# Nanobody edits against an ABM domain-containing protein

The target is an ABM domain-containing protein from unclassified Acidobacteriota, and the binder is a nanobody. The site poses a mixed chemical problem. Greasy side chains (Phe61, Phe70, Ile71, Leu88) sit among charged ones: Glu63 and Glu66 are acidic, while Arg58, Arg75 and Arg85 are basic. A strand around Pro86 to Ile90 also offers backbone groups for hydrogen bonding. A binder has to bury grease, match charge and satisfy polar groups within one small surface.

Every structure and every binding outcome on this page is computed; none has been measured.

Residues are numbered sequentially along each chain shown, so the nanobody numbers follow no antibody scheme. "The reference" is the best-ranked design so far, and each variant is built from it and compared with it.

Target sequence: MIVVMNRITVTEGREQEFEETFKNRDRAVDEAPGFIEMKVLRPLEGRTYVVMTRWQTRAAFQEWTESQAFISAHRKQPQGLAEMRPTLEIYEVFTQ

Starting nanobody: EVQLVESGGGLVQAGGSLRLSCAASGFALSKYFNYWYRQAPGKEREWVAAITPSGKIYYADSVKGRFTISRDNSKNTVYLQMNSLKPEDTAVYYCNVLRFETGSEDDDYWGQGTQVTVSS

Here is the predicted structure of the unmutated complex.
Amino acid sequence: MIVVMNRITVTEGREQEFEETFKNRDRAVDEAPGFIEMKVLRPLEGRTYVVMTRWQTRAAFQEWTESQAFISAHRKQPQGLAEMRPTLEIYEVFTQ
Amino acid sequence: EVQLVESGGGLVQAGGSLRLSCAASGFALSKYFNYWYRQAPGKEREWVAAITPSGKIYYADSVKGRFTISRDNSKNTVYLQMNSLKPEDTAVYYCNVLRFETGSEDDDYWGQGTQVTVSS
């Protein structure tokens, strides 16, 4: 079981716009084979949000990133919502 | 020293064909998502086609059945074969490569573009 954390530093003053994007997102990932859950985390300090997903296997996550749904969704985002490219981290769950 | 160079654009009559090339240097294309985008005057840049690191291929609905993306790893080059061209395919075509690596410099590279003009 793996956890993927995508860290996104949102442009100052655009936090509400960013949050509304996720409130209105399509839910295509919910149907991806091996997907378990998604949580979007608001920072208590700073402006770095975390999009956390949990997957049965690393292969399931890779298959999602190479799916048409991911490619189509990743193609368009409003310009200027993030100050820099998101940072991706991948972890294996080693406890229950 | 990372470069993407598009070539193969030009003027062609409707119904004709063109083959675009995107030659990469400084890195191996096979480790990246490879995209073709296009931008017509006064319009937003739009996605056209993709080939993934594992070799999966996708197309925008507007070009499906007419355009073919391919990759030759030995030449480190991505191609876009464009058949049955229409005036609405007129645009600057861009090669883009993307790798989801973390922690430092952006692995999102763009070429300078090649013009495709389809006359009616």

In the starting model, Phe33 (CDR1) and framework Trp47 supply hydrophobic contact. Thr52, Ser54, Lys56 and Tyr58 (CDR2) gather around Glu63 and Glu66. In CDR3, Phe100 packs against Phe70 and His74, while Asp106 and Asp108 pair with Arg85.

1. Leu98Tyr + Ser104His changes two CDR3 positions. Leu98 makes only marginal contact with the target's His74 and Arg85, and Ser104 has no steady contact. Relative to the reference, here the starting design, the pair is predicted to bind better, and it becomes the new reference. Tyr98 gains no steady contact, and His104 only grazes Pro86, Thr87 and Leu88. The clearer changes are nearby: Phe100 now also packs on Thr65, and the backbone of Asp106 hydrogen-bonds to Arg85 and to the backbone of Pro86, while Asp108 loses its salt bridge with Arg85. The benefit may come from this resettled loop, but the two edits are not separated.

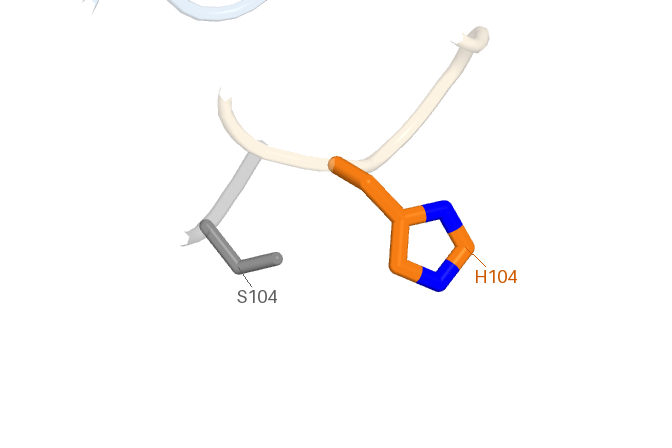
Ser104His with the old side chain in gray and the new one in orange, the old binder laid onto the new pose; no target residue is close enough to be drawn in blue. These views use one predicted model apiece and draw its polar contacts as dashes; some don't hold up in repeat predictions, and the text doesn't count them.

2. Asp106Thr replaces an acidic CDR3 residue whose backbone hydrogen-bonds to Arg85 and to the backbone of Pro86. The variant looks, by prediction, like neither a better nor a worse binder than the reference, which stays in place. Thr106 keeps both hydrogen bonds and adds packing on Pro86. Since those bonds come from the backbone, the side chain's charge probably matters little here.

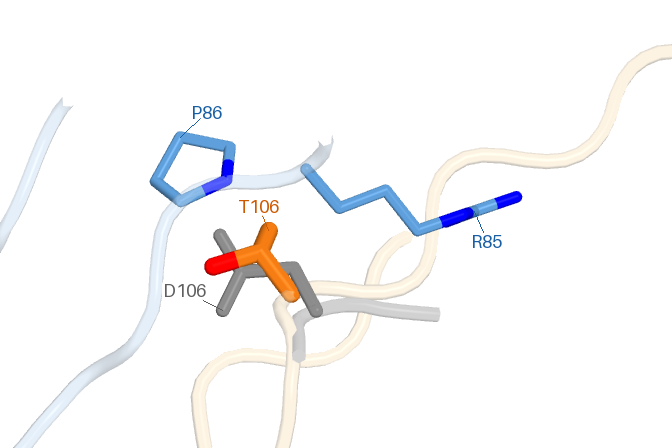
Asp106Thr beside the target's Arg85 and Pro86.

3. Thr52Tyr + Tyr58Lys + Asp108Trp spans CDR2 and CDR3. Thr52 hydrogen-bonds to and packs on Glu66. The side chain of Tyr58 hydrogen-bonds to the backbone of Glu66 and Gln68 and packs on Ser67, Gln68 and Ile71. Asp108 lies at the margin of Arg85. Binder with all three edits: a far weaker hit than the reference, according to the model, so it is dropped. No docked arrangement is reliable enough to read new contacts from. Losing the aromatic ring at 58 is a plausible contributor, but the edits cannot be told apart.

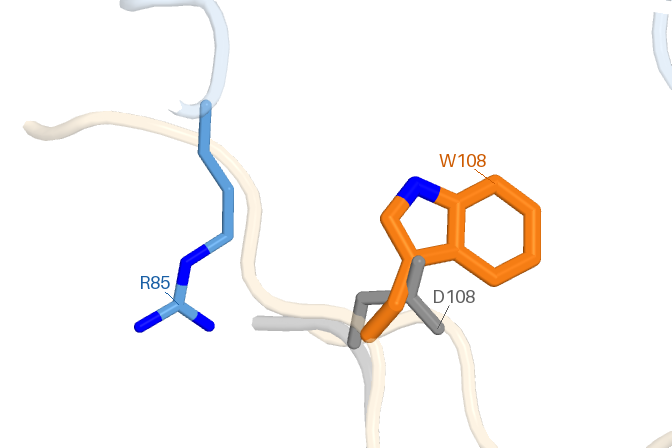
Asp108Trp near the target's Arg85, with the variant laid onto the earlier design's pose.

4. Ser54Met swaps a small polar CDR2 residue for a larger, greasier one. Ser54 hydrogen-bonds to Glu66 through both its backbone and its side chain. Versus the reference, Ser54Met is predicted to bind better, and it is carried forward. Met54 keeps the backbone hydrogen bond and trades the side-chain one for packing on Glu66. Elsewhere, Phe33 shifts its packing from Glu66 to Phe70, Tyr98 packs on His74, and Thr102 hydrogen-bonds to Arg58, though Asp106 loses its bond to Arg85. The added hydrophobic contact probably outweighs the lost polar one.

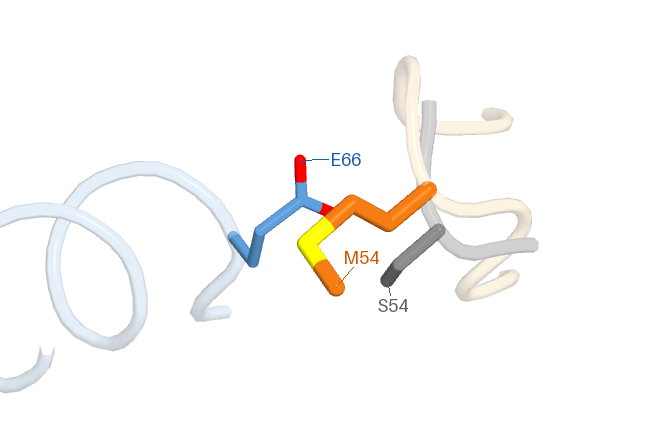
Ser54Met beside the target's Glu66.

5. Tyr58Ser + Glu105Asp + Asp107Trp removes the Tyr58 ring that packs on Ser67, Gln68 and Ile71, along with its hydrogen bond to the backbone of Glu66. It also shortens Glu105, which packs on Arg85, and replaces Asp107, which forms a salt bridge with Arg85. With these edits, the predicted affinity of the binder for the target falls steeply, and the reference stands. The model gives no dependable pose. Serine cannot offer tyrosine's packing and tryptophan cannot offer aspartate's charge, so either change may be to blame.

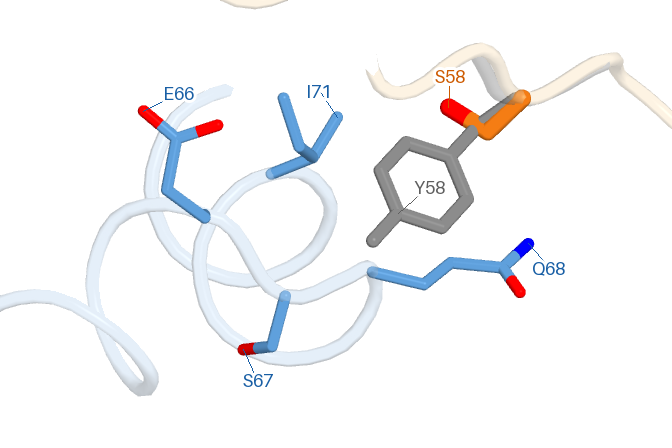
Tyr58Ser near the target's Glu66, Ser67, Gln68 and Ile71, with the variant laid onto the earlier design's pose.

6. Tyr58Lys + Tyr98Leu changes the same CDR2 tyrosine, with the contacts just described, and a CDR3 tyrosine that packs on His74. If this pair is engineered into the binder, the target is expected to find it a much looser partner; the reference is kept. Again no trustworthy pose emerges. The starting design carried Leu98 and still gave a modelled interface, so Lys58 is the likelier problem, though the pair does not prove it.

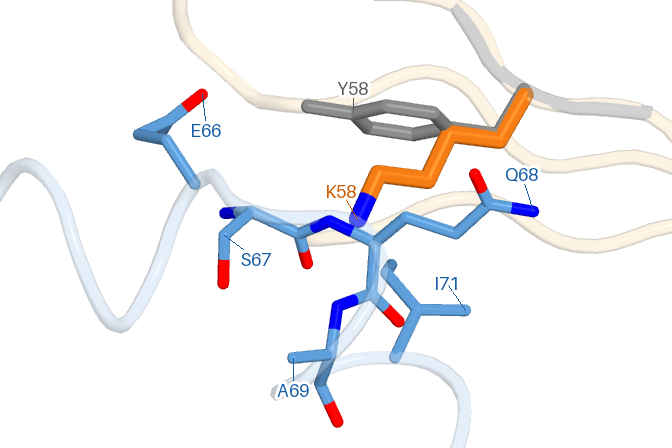
Tyr58Lys near the target's Glu66, Ser67, Gln68, Ala69 and Ile71, with the variant laid onto the earlier design's pose.

7. Thr52Trp + Gly55Ser + Phe100Tyr touches three contact positions. Thr52 hydrogen-bonds to and packs on Glu66, Gly55 sits at the edge of Glu66, and Phe100 packs among Phe61, Thr65, Phe70 and Leu88. Relative to the reference, the triple edit is predicted to bind far worse and is not kept. The interface cannot be placed with confidence. Tyr100 would bring a polar hydroxyl to a mostly greasy pocket, and Trp52 is much bulkier than threonine; either could hurt, and the variant does not say which.

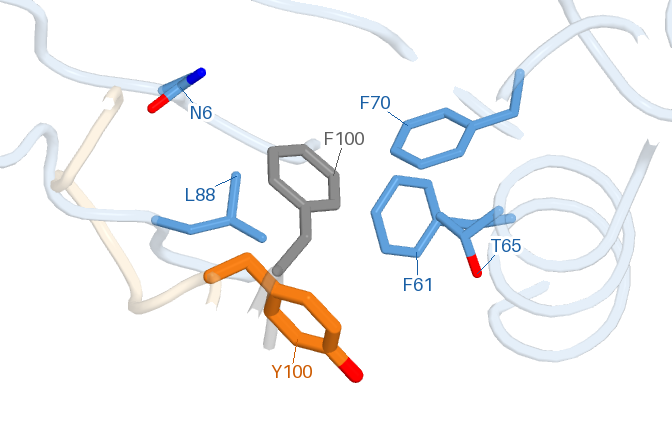
Phe100Tyr near the target's Asn6, Phe61, Thr65, Phe70 and Leu88, with the variant laid onto the earlier design's pose.

8. Tyr109Val is a single edit near the end of CDR3, where Tyr109 hydrogen-bonds to and packs on Arg85. The variant looks like a far worse binder than the reference in the prediction, and the reference remains. No reliable pose is left to inspect. Valine is smaller and has no hydroxyl, so it probably cannot replace tyrosine's contact with Arg85.

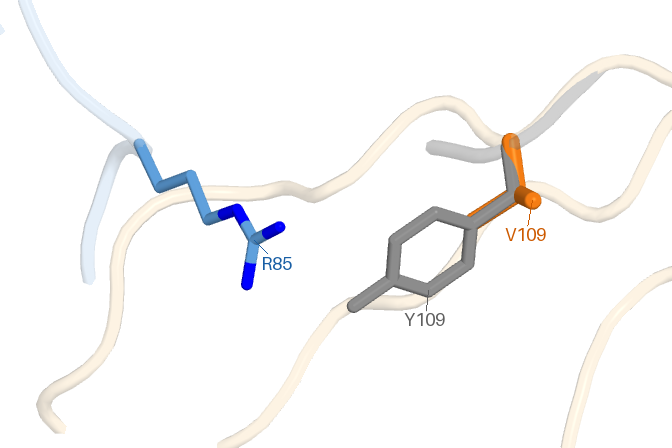
Tyr109Val near the target's Arg85, with the variant laid onto the earlier design's pose.

9. Met54Tyr + Gly55Lys + Glu101Leu alters two CDR2 residues and one in CDR3. Met54 hydrogen-bonds to Glu66 through its backbone and packs on it, Gly55 skirts the same glutamate, and Glu101 lies at the fringe of Leu88. Binder with these edits: a far weaker hit than the reference, as computed, and it goes no further. The model finds no convincing pose. Lys55 might have been expected to suit acidic Glu66, so simple charge matching does not explain the result.

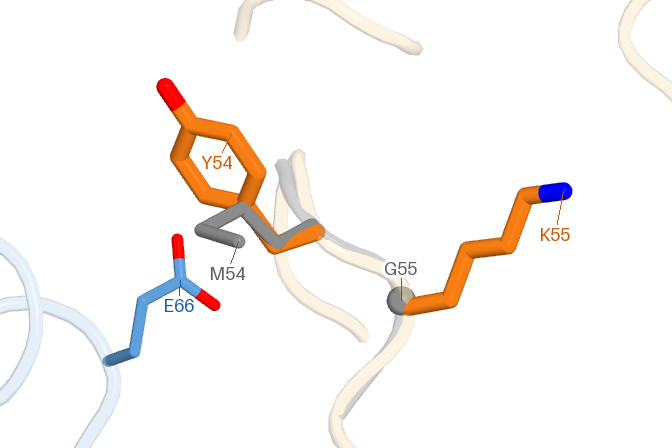
Met54Tyr and Gly55Lys near the target's Glu66, with the variant laid onto the earlier design's pose.

10. Gly55Asp + Tyr58Phe + Tyr59Ser reworks neighbouring CDR2 positions. Gly55 is at the edge of Glu66, Tyr58 has its hydrogen bond to the Glu66 backbone and its packing, and Tyr59 has no steady contact. Versus the reference, this variant is predicted to bind worse, and it is set aside. Phe58 still packs on Ser67, Gln68 and Ile71, and now on Glu66, but the hydrogen bond is gone. Asp55 has no steady contact, Ser59 only brushes Gln68, and packing on Phe70 by Phe33 and Phe100 disappears, as does Tyr98's on His74. Phenylalanine's missing hydroxyl may account for part of the drop.

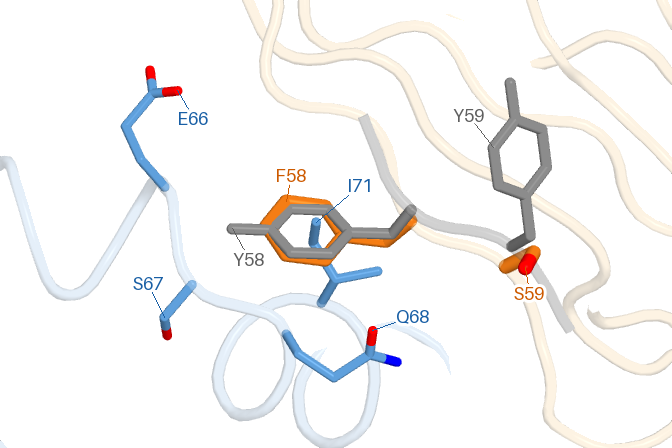
Tyr58Phe and Tyr59Ser beside the target's Glu66, Ser67, Gln68 and Ile71.

11. Lys56Arg exchanges one basic CDR2 residue for another. Lys56 forms a salt bridge with Glu63 and packs on Glu66. With Lys56Arg, the predicted affinity of the binder for the target stays where it was, and the reference is unchanged. Arg56 preserves both contacts. Met54 gains packing on Gln62, while Phe33 loses Ile71 and the hydrogen bonds from Thr102 to Arg58 and Tyr109 to Arg85 vanish. The retained positive charge probably explains most of the similarity.

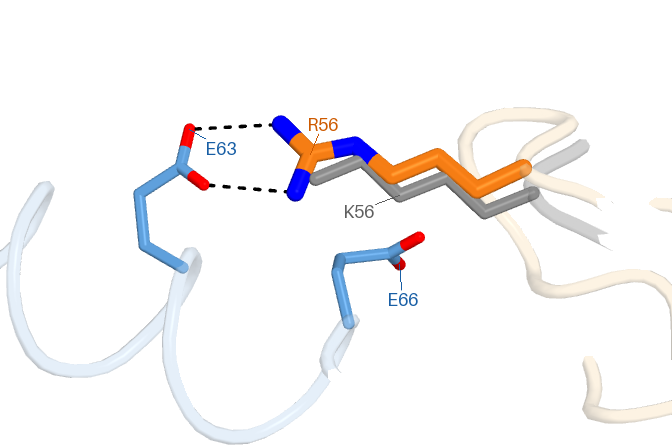
Lys56Arg beside the target's Glu63 and Glu66.

12. Met54Gly + Lys56Arg + Asp106Tyr combines CDR2 and CDR3 edits. Met54 contributes a backbone hydrogen bond to Glu66 and packing, Lys56 its salt bridge with Glu63 and packing on Glu66, and Asp106 a backbone pairing with Pro86 and packing there. If these edits are engineered into the binder, the target is predicted to find it a tighter partner, and they become part of the reference. Gly54 keeps its backbone bond, and Arg56 repeats the lysine's contacts. Tyr106 keeps the Pro86 contacts and adds a hydrogen bond to, and packing on, Asn6. That new contact may help, but the gain cannot be assigned to one edit.

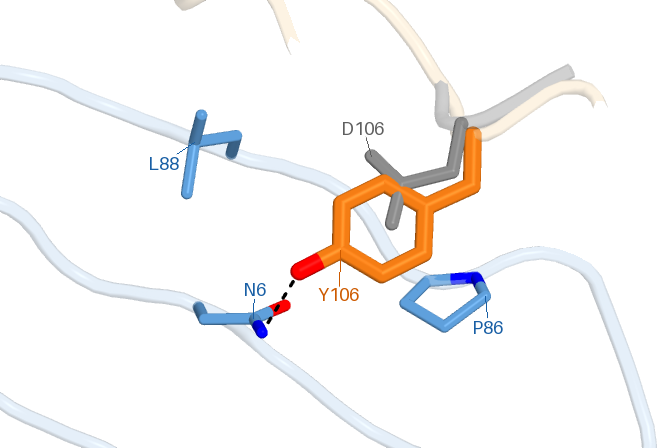
Asp106Tyr beside the target's Asn6, Pro86 and Leu88.

13. Tyr106Gln revisits the CDR3 position that now hydrogen-bonds to Asn6, packs on Asn6 and Pro86, and pairs with the backbone of Pro86. Relative to the reference, Tyr106Gln is predicted to bind better, and it is carried forward. Gln106 gives up the packing on Asn6 but keeps the other contacts. Glu105 gains a salt bridge with Arg85, while Tyr37 stops packing on Arg75. Glutamine's polar side chain probably suits polar Asn6 without needing a large ring.

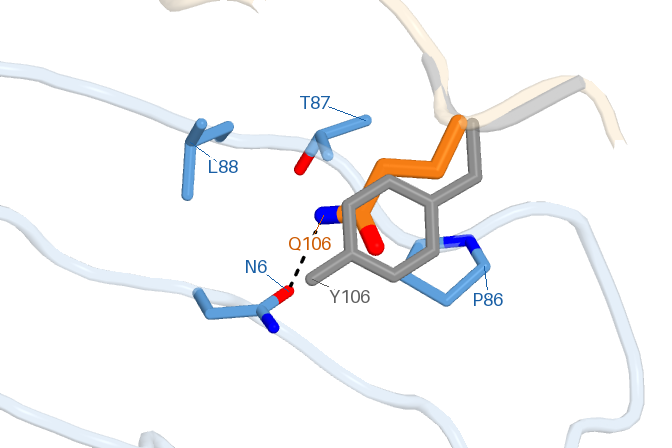
Tyr106Gln beside the target's Asn6, Pro86, Thr87 and Leu88.

14. Phe33Lys puts a charge in CDR1, where Phe33 packs on Thr65, Phe70 and Ile71. The variant looks like a worse binder than the reference in the prediction, so phenylalanine stays. Lys33 hydrogen-bonds to the backbone of Thr65 and still packs on Phe70 and Ile71. Tyr37 gains packing on Arg75, and Tyr98 on Phe70. Despite these gains, a charged side chain is probably a poor match for the greasy patch.

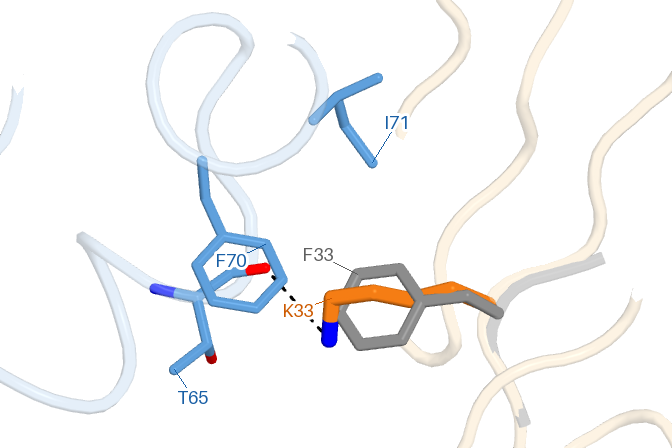
Phe33Lys beside the target's Thr65, Phe70 and Ile71.

15. Glu105Asp shortens an acidic CDR3 residue that packs on Arg85 and forms a salt bridge with it. Binder with Glu105Asp: a comparable hit to the reference, by prediction, and the reference does not change. Asp105 keeps the packing but loses the salt bridge. Nearby Asp107 still pairs with Arg85, which may soften the loss.

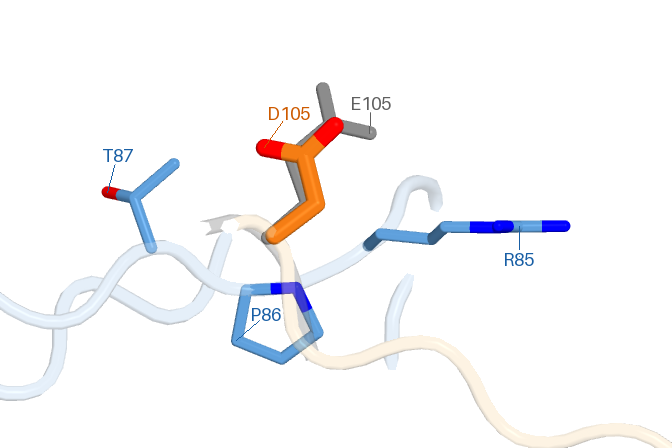
Glu105Asp beside the target's Arg85, Pro86 and Thr87.

16. Phe33Gln + Tyr98Phe edits CDR1 and CDR3. Phe33 packs on Thr65, Phe70 and Ile71, whereas Tyr98 only skims His74. Versus the reference, the pair is predicted to bind worse and is not adopted. Gln33 hydrogen-bonds to the backbone of Thr65 but loses the packing, while Phe98 gains packing on Phe70 and His74. The new ring contact apparently does not make up for the hydrophobic surface lost at 33.

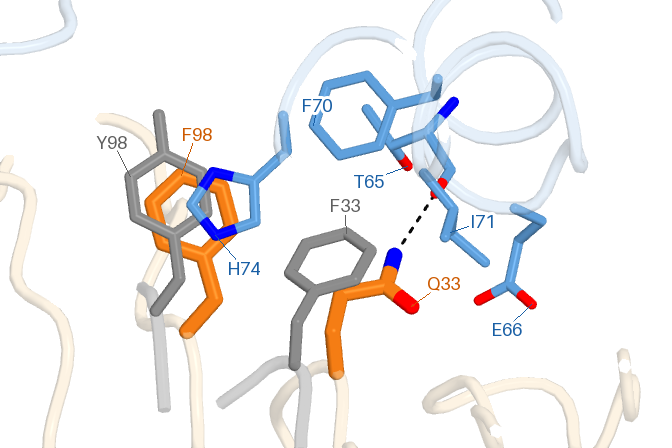
Phe33Gln and Tyr98Phe beside the target's Thr65, Glu66, Phe70, Ile71 and His74.

The overall best is the Tyr106Gln variant. It differs from the start by Ser54Gly, Lys56Arg, Leu98Tyr, Ser104His and Asp106Gln, and is predicted to bind far better, with a confidently modelled interface.

Final nanobody: EVQLVESGGGLVQAGGSLRLSCAASGFALSKYFNYWYRQAPGKEREWVAAITPGGRIYYADSVKGRFTISRDNSKNTVYLQMNSLKPEDTAVYYCNVYRFETGHEQDDYWGQGTQVTVSS

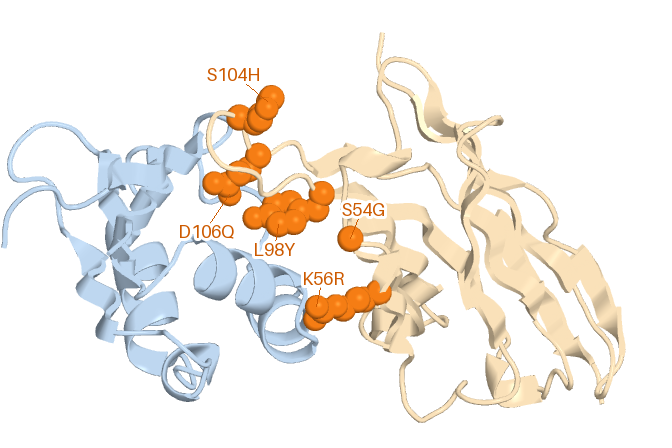
The whole final complex, with the target in pale blue, the binder in pale orange and the side chains that differ from the start as orange spheres.

## What this target wants from a binder

The predictions favor an aromatic, uncharged residue at 33 to cover Phe70 and Ile71: lysine alone is worse there, and glutamine fares worse alongside a second edit. Phe100 fills the neighbouring greasy pocket, and its one replacement, tyrosine, appears only in a failed combination. Tyrosine at 58 pairs packing with a hydrogen bond. Lysine, serine and phenylalanine all accompany losses there, though never as single edits.

Around Glu63 and Glu66, a basic residue at 56 is favored, with lysine and arginine about equal. Thr52 and Gly55 are best left alone, on evidence from combined edits only. Position 54 works through its backbone: methionine improves on serine, and glycine arrives within a better combination.

Arg85 calls for acidic partners and for Tyr109, whose change to valine is costly by itself. Either acid serves at 105, while Asp107 is worth keeping, since tryptophan there appears only in a failed combination. At 106, glutamine is favored over tyrosine, reaching Asn6 while the backbone pairs with Pro86. The things to avoid are charge against the Phe70 and Ile71 patch, loss of the ring at 58 or 109, and several simultaneous changes at contact positions, which often leave no dependable pose and hide which edit did the harm.